The starting design is a 122-residue nanobody (VHH) modelled against ribosome-binding factor A from Lentisphaerota, or possibly one domain of that protein. All structures and outcomes described here are computed predictions, not experimental measurements.

Starting design: EVQVVESGGGLVQPGGSLRLSCAASGFGSGSSIEAMGWYRQAPGNQHERVAIISRRGRTIYPDSVKGRFTISRDNAKNTGYLQMNSLKSEDTAVYYCATFIYHAGVRLRIYWGQGTQVTVSS

Target: MKNYSRLDRINELLRREIADLLERMDFHLDNCLVTVSEVVASPDLRHAKVYISILGGKQMSQKEKVLHFMETHRHHLQTKIAKDIIMKYTPVLEFVIDDSIEKGDRVLSIISEMEKEQK

This is the structural model for those sequences.
């Protein structure tokens, strides 16, 4: 049985907190939802990579708009995290687009094309 | 293991209504459904996303169904619903439920049901 590390718990708390904050913020994308698929904090808790998923809509065309929004509000998010989660340091957030969910949508499209070819 | 099961498809006349259900199960307390969506595919066409709902209830619809379809979810039951009103022949398709589930210590993943047929015909 693998041990559940303190870093793993911090990553889960950060992901949940950031995802909840994003849903409350007045940020609109054309027909897209934005959420956090993963957070990976450094062992010293000074930095954290935040993987952002764009669900639905115009995923490829929204990437730069999402990253710009996240960078513009980075300090606001870090301030809220510092209030809501008791940690030795509040990590500096780095935002990265996670396109693995988008690729899953494309796999469904590929399967559908295969079904047409079989008929 | 995670299971996603759709129900509620069938044959209906134009102008009619159907309600689809999507139940997700087989994941532990360290997991959460971050979003649920409905996709459809008609023969010869690419799949189309027809609705998505976030954990906190924010909904998104394409213009083709806006005002006719309503997505909802019951977080206590891990179940989503798609109310389809004023159905048209072009709504005929296989409808698939997608669930976006976060697994603690892993990441967000997408799970698909096997689909339910909706046929709008006289």

Numbering is sequential along each chain and follows no antibody scheme. Residues belong to the binder unless identified as the target's.

In CDR2, Ile52 and Ile60 lie against target Leu33 and its neighbours, Ser54 hydrogen-bonds to target Glu23, and Arg55 forms a salt bridge with target Asp20. Glu34 of CDR1 pairs with target Arg15. In CDR3, Tyr102 rests on the same arginine, Arg107 pairs with target Asp98, and Phe100, Leu108 and Ile110 gather around target Ile101. This design is the first baseline, and each mutant is built from the baseline current at the time.

## Mutant 1

The predicted effect of Ser54 to Asp, Tyr61 to Phe and Val106 to Ile is a large reduction in binding. No reliable pose emerges. Tyr61 and Val106 only graze the target in the baseline, whereas Ser54 hydrogen-bonds to target Glu23. An aspartate there could repel the glutamate, although its effect is not isolated.

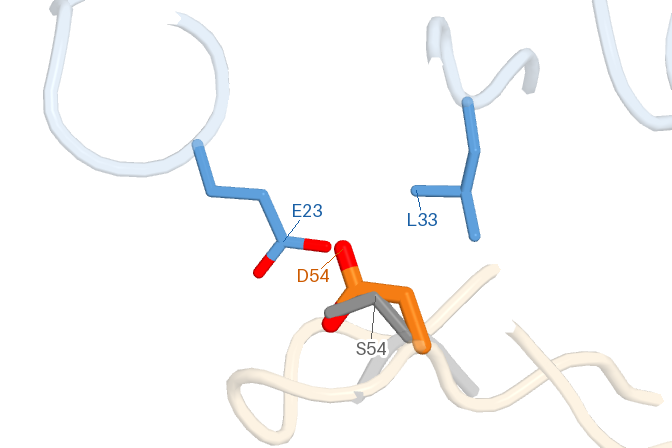
Ser54 to Asp, laid onto the baseline pose beside target Glu23 and Leu33, with the old side chain gray, the new one orange and target residues blue. These views use one predicted model apiece and draw its polar contacts as dashes; the text follows the consensus of the predictions, so the two can differ.

## Mutant 2

If the binder undergoes Arg56 to His and Ile60 to Thr, its complex is expected to form less readily. His56 still engages target Glu23. Thr60 gains a hydrogen bond to the backbone of target Asn31 but gives up packing against target Cys32, while Ser54 and Leu108 also lose packing. New polar contacts apparently do not repay these losses.

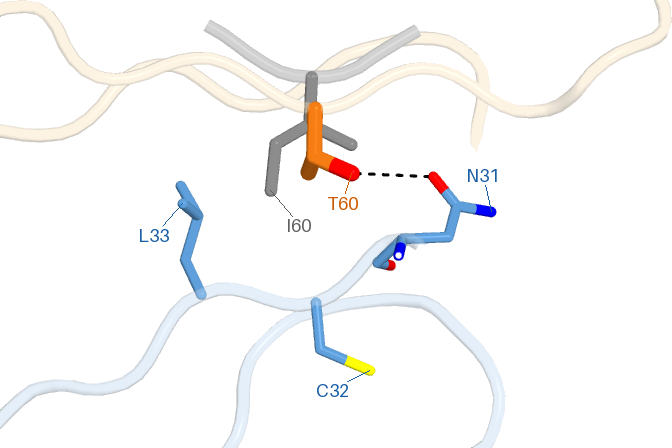
Ile60 to Thr beside target Asn31, Cys32 and Leu33.

## Mutant 3

The mutant carrying Ile53 to Leu, Ser54 to Gly and Tyr102 to Lys is set against the baseline, and its modelled binding is inferior. Its placement is uncertain. Glycine lacks the hydroxyl that serine offers target Glu23, and lysine would put a positive charge where tyrosine rests on target Arg15. Either could contribute.

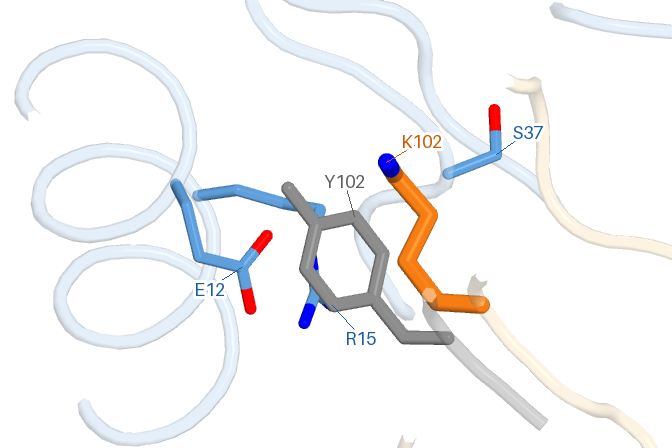
Tyr102 to Lys near target Glu12, Arg15 and Ser37.

## Mutant 4

With Ile53 to Pro and Leu108 to Pro installed, the design is predicted to be a far inferior binder, and it has no dependable pose. In the baseline, Leu108 makes a backbone-to-backbone hydrogen bond with Ser37 on a target strand. Proline has no amide hydrogen and restricts the backbone, so it may disrupt this pairing and, at position 53, distort CDR2.

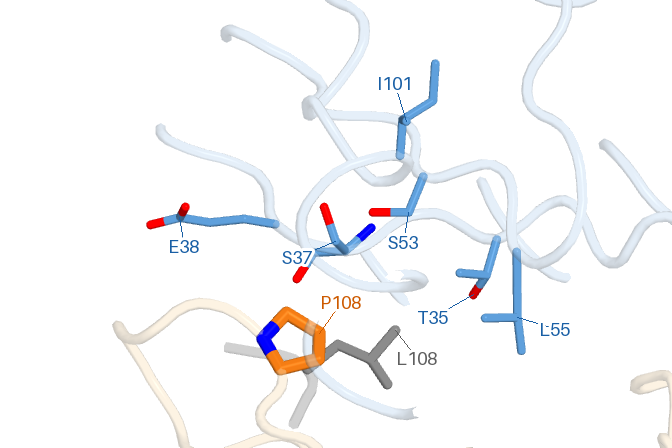
Leu108 to Pro near target Ser37, Glu38 and Ile101.

## Mutant 5

The computed effect of Arg55 to His and Tyr102 to Gln on binding is a steep reduction. The new contacts cannot be assigned with confidence. A mostly neutral histidine is unlikely to preserve the salt bridge to target Asp20, and glutamine offers target Arg15 no aromatic face.

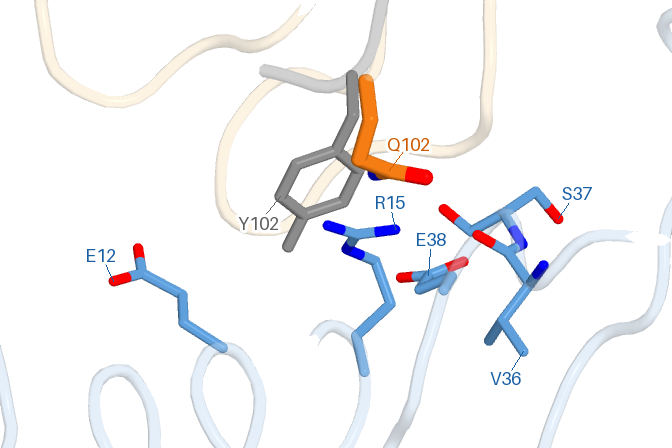
Tyr102 to Gln, laid onto the baseline pose near target Glu12, Arg15 and Ser37.

## Mutant 6

After Ile52 to Trp and Ile110 to Thr, the complex is predicted to form much less readily, with no trustworthy geometry. Ile52 fits against target Leu33 and Leu55, where tryptophan may be too bulky. Threonine would also offer target Ile101 less nonpolar surface than Ile110 does.

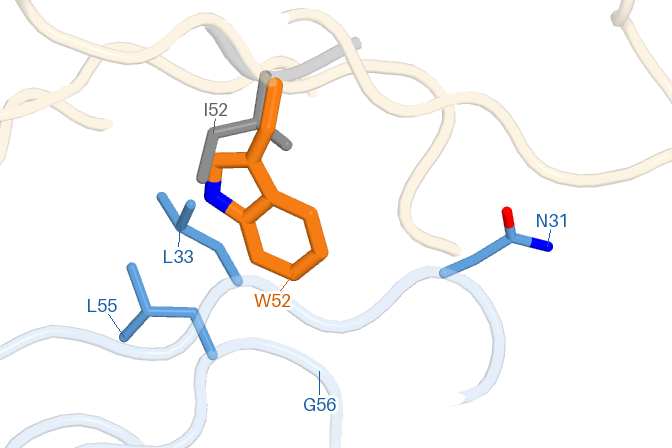
Ile52 to Trp beside target Leu33, Leu55 and Gly56.

## Mutant 7

Set against the baseline, the Arg58 to Lys mutant shows practically indistinguishable predicted binding. Lysine retains packing on target Leu33 but loses the hydrogen bonds to target His28 and the backbone of target Phe27, suggesting that these add little. The starting design remains the baseline.

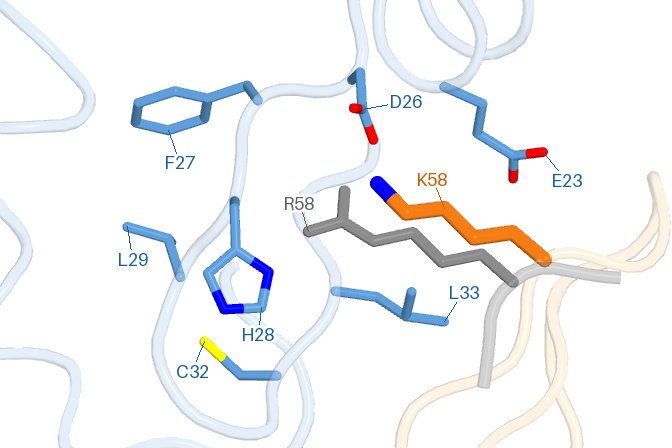
Arg58 to Lys near target Phe27, His28 and Leu33.

## Mutant 8

With Ala35 to Asn and Ile60 to Leu installed, the design is expected to be a superior binder. Ala35 scarcely reaches the target, whereas the longer, polar Asn35 hydrogen-bonds from CDR1 to target Thr35. Leu60 keeps target Asn31 and Cys32 as partners but leaves target Leu33. The pose shifts, adding hydrogen bonds from Tyr102 to the backbone of target Val36 and from the Gly105 backbone to target Arg15. Neither mutation can be credited alone, and both enter the baseline.

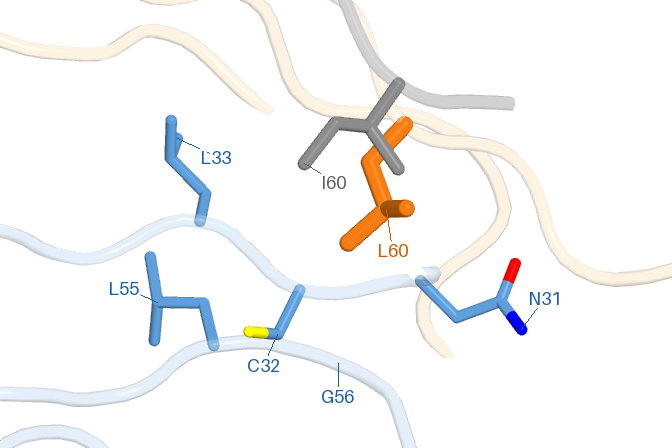
Ile60 to Leu beside target Asn31, Cys32 and Leu33.

## Mutant 9

The modelled effect of Asn35 to Leu, Phe100 to Tyr and Tyr102 to Phe is a reduction in binding. Leu35 cannot hydrogen-bond to target Thr35, and Tyr100 keeps target Ile101 but loses target Leu55. Phe102 still lies on target Arg15, without the bond to target Val36. Each change plausibly worsens the match between polar and nonpolar groups.

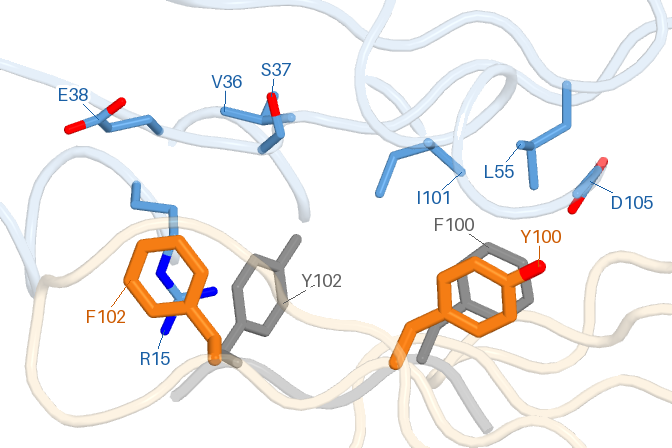
Tyr102 to Phe and Phe100 to Tyr with target Arg15, Val36, Leu55 and Ile101.

## Mutant 10

If the binder undergoes Leu60 to Val and Arg107 to Thr, its complex is predicted to form about as readily. Val60 regains contact with target Leu33. Thr107 replaces salt bridges to target Glu38 and Asp98 with a hydrogen bond to that glutamate. The effects may cancel, or both may be small, and neither mutation is kept.

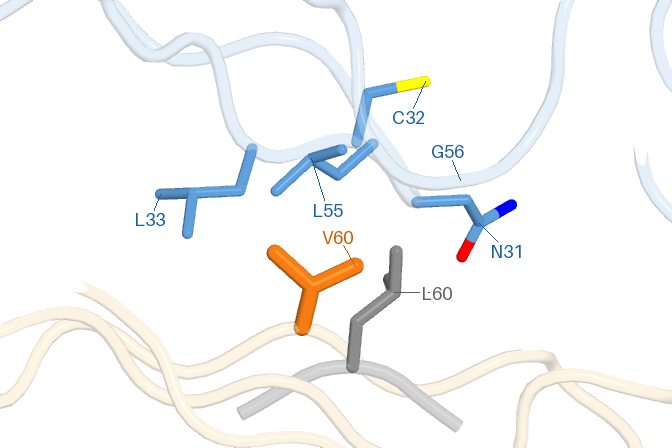
Leu60 to Val beside target Asn31, Cys32 and Leu33.

## Mutant 11

The mutant with Val106 to Pro and Leu108 to Gly is far inferior to the baseline in computed binding, and no convincing pose results. Val106 normally rests on target Glu38, and Leu108 on target Ser37 and Ile101. Glycine removes a hydrophobic side chain, and both substitutions may disturb the course of CDR3 along the target strand.

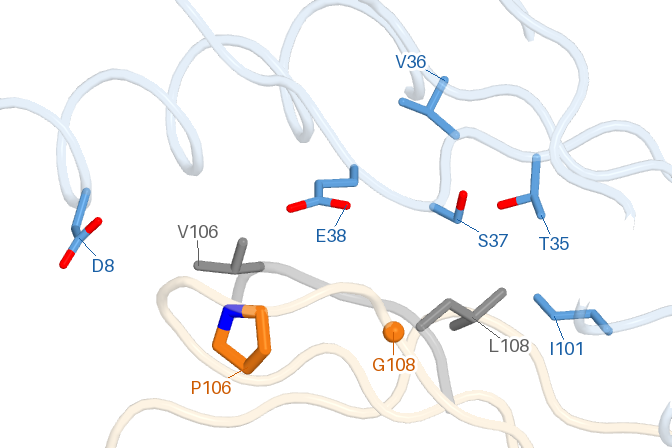
Leu108 to Gly and Val106 to Pro near target Ser37, Glu38 and Ile101.

## Mutant 12

With Glu34 to Ser, Ile52 to Asn and Arg107 to His installed, the design is predicted to be an inferior binder. Position 34 makes little contact before or after. Asn52 only skims target Leu33 and Leu55, and His107 touches target Glu38 without arginine's salt bridges. Since Mutant 10 tolerates losing those bridges, lost hydrophobic packing at position 52 is the likelier cause.

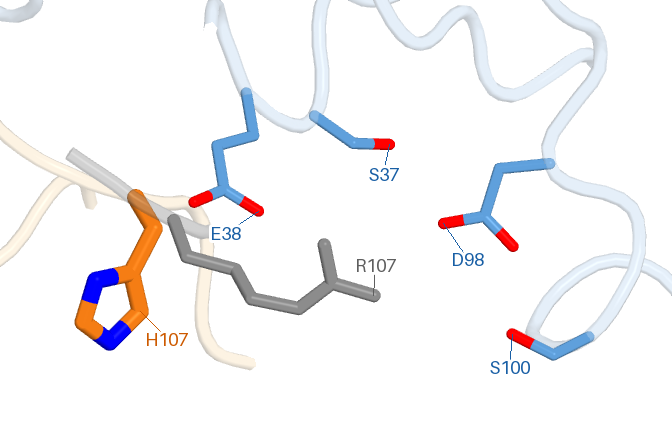
Arg107 to His near target Glu38, Asp98 and Ser100.

## Mutant 13

The expected effect of Arg55 to Tyr and Arg58 to Asp is a large reduction in binding. Tyr55 loses the salt bridge to target Asp20 and finds no stable partner, Asp58 largely disengages from target His28 and Leu33, and the pose shifts. Making CDR2 more negative probably suits the target's nearby Asp20 and Glu23 poorly.

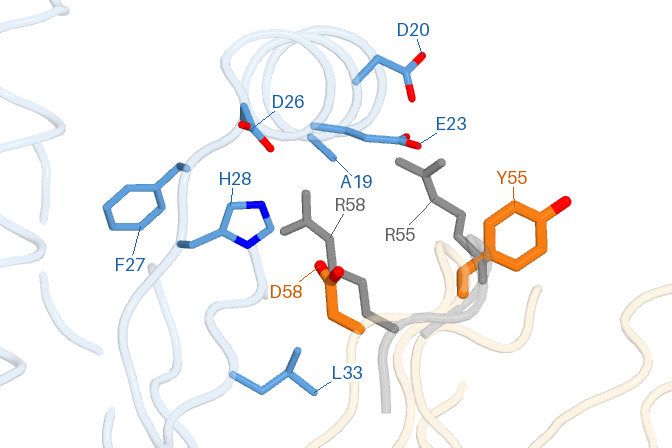
Arg58 to Asp and Arg55 to Tyr with target Asp20, Glu23, His28 and Leu33.

## Mutant 14

After Tyr102 to Gln alone, the complex is predicted to form far less readily. Glutamine hydrogen-bonds to target Arg15 but loses packing on target Ser37 and the bond to the backbone of target Val36. The binder moves, separating framework Tyr39 and His47 from target Leu108. Tyrosine's broad, rigid ring seems to provide support that a flexible amide cannot.

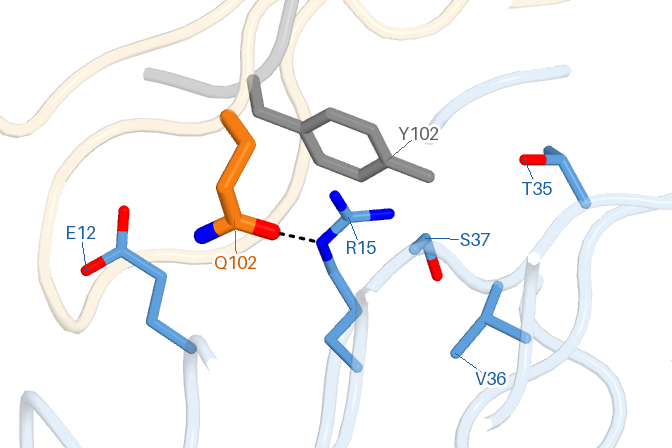
Tyr102 to Gln beside target Arg15, Val36 and Ser37.

## Mutant 15

The Ala104 to Ile mutant is set against the baseline, and its predicted binding is superior. Alanine has no persistent contact in this baseline, whereas isoleucine reaches from CDR3 to target Tyr4, Asp8 and Glu12. It probably buries surface against the ring and the carbon portions of the acidic side chains. The pose shifts, restoring the salt bridge between Glu34 and target Arg15. Ile104 joins the baseline.

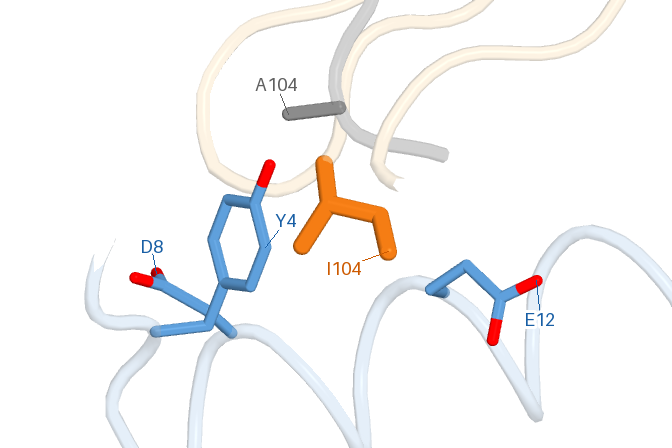
Ala104 to Ile beside target Tyr4, Asp8 and Glu12.

## Mutant 16

With Gly105 to Asn installed, the design is modelled as a much poorer binder. Asparagine hydrogen-bonds to target Asp8, which glycine only brushes, and the pose changes, taking Arg55 away from target Arg16. These contacts do not explain so large a loss. The loop may need glycine's backbone freedom.

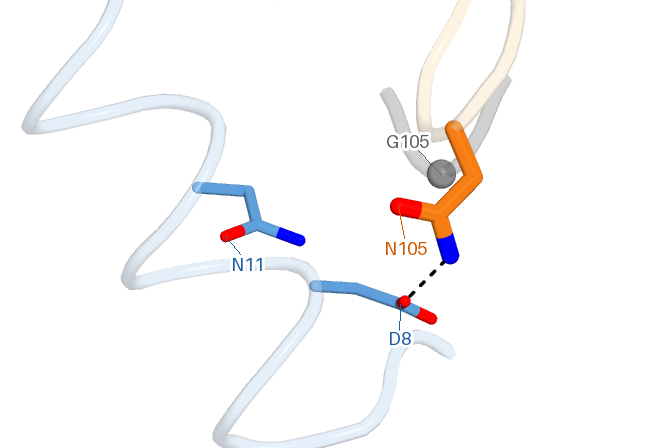
Gly105 to Asn near target Asp8 and Asn11.

## Mutant 17

The predicted effect of Arg58 to Gly, Leu60 to Phe and Ile110 to Glu on binding is roughly neutral. Positions 58 and 60 make little contact before or after. Glu110 preserves packing on target Ile101, adds target Lys103 and hydrogen-bonds to the backbone of target Gly104. In the shifted pose, Arg56 pairs with target Asp20. These additions bring no evident net benefit, and the baseline stands.

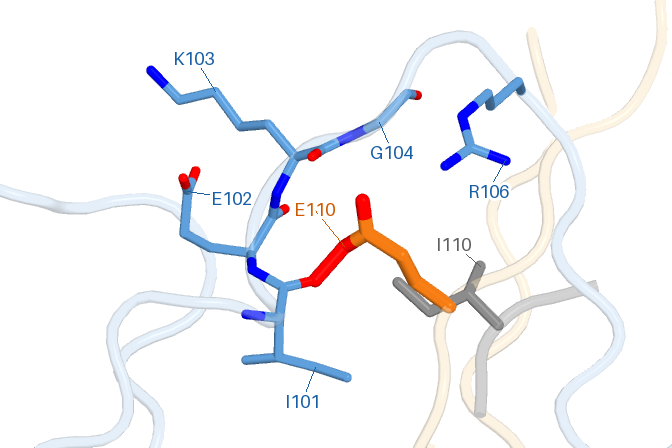
Ile110 to Glu near target Ile101, Lys103 and Gly104.

## Mutant 18

If the binder undergoes Ser54 to Ala, Arg58 to Lys and Ile110 to Leu, its complex is expected to form more readily. Ala54 packs against target Glu23 in place of serine's hydrogen bond. Where Arg58 hardly meets that glutamate, Lys58 forms a backbone hydrogen bond with it and rests on it and on target Leu33. Leu110 stays on target Ile101. Asn35 regains its bond to target Thr35 and joins Ile52 against target Leu55, suggesting a closer overall fit that cannot be assigned to one mutation. All three are kept.

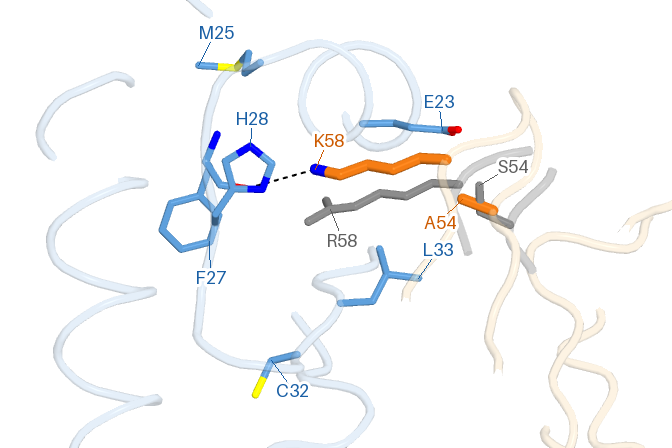
Arg58 to Lys and Ser54 to Ala near target Glu23, His28 and Leu33.

## Final design

Mutant 18 is the best design overall, with predicted binding far better than that of the start and a confidently modelled interface. It carries Ala35 to Asn, Ser54 to Ala, Arg58 to Lys, Ile60 to Leu, Ala104 to Ile and Ile110 to Leu.

Final sequence: EVQVVESGGGLVQPGGSLRLSCAASGFGSGSSIENMGWYRQAPGNQHERVAIIARRGKTLYPDSVKGRFTISRDNAKNTGYLQMNSLKSEDTAVYYCATFIYHIGVRLRLYWGQGTQVTVSS

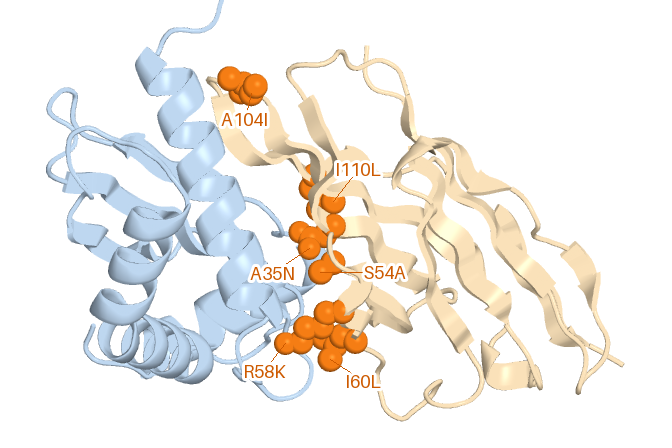
The final complex, with the target pale blue, the binder pale orange and side chains that differ from the start as orange spheres.

## What the target wants from a binder

The predictions most clearly favor three CDR3 features, each isolated by a single mutation: tyrosine at 102 against target Arg15, a larger hydrophobic residue such as isoleucine at 104 beside target Tyr4, and glycine at 105.

Combined mutations give less direct support to aliphatic residues at 52, facing target Leu33 and Leu55, and at 108, facing target Ser37 and Ile101. They also point to phenylalanine at 100, asparagine at 35 for target Thr35, arginine at 55 for target Asp20, and alanine or serine at 54. Positions 58, 60, 107 and 110 appear more tolerant, depending on accompanying changes.

The predictions disfavor mutants that add acidic residues to CDR2 near target Glu23, put a very bulky or polar residue at 52, remove the ring at 102, or introduce proline or glycine where CDR3 pairs with the target strand.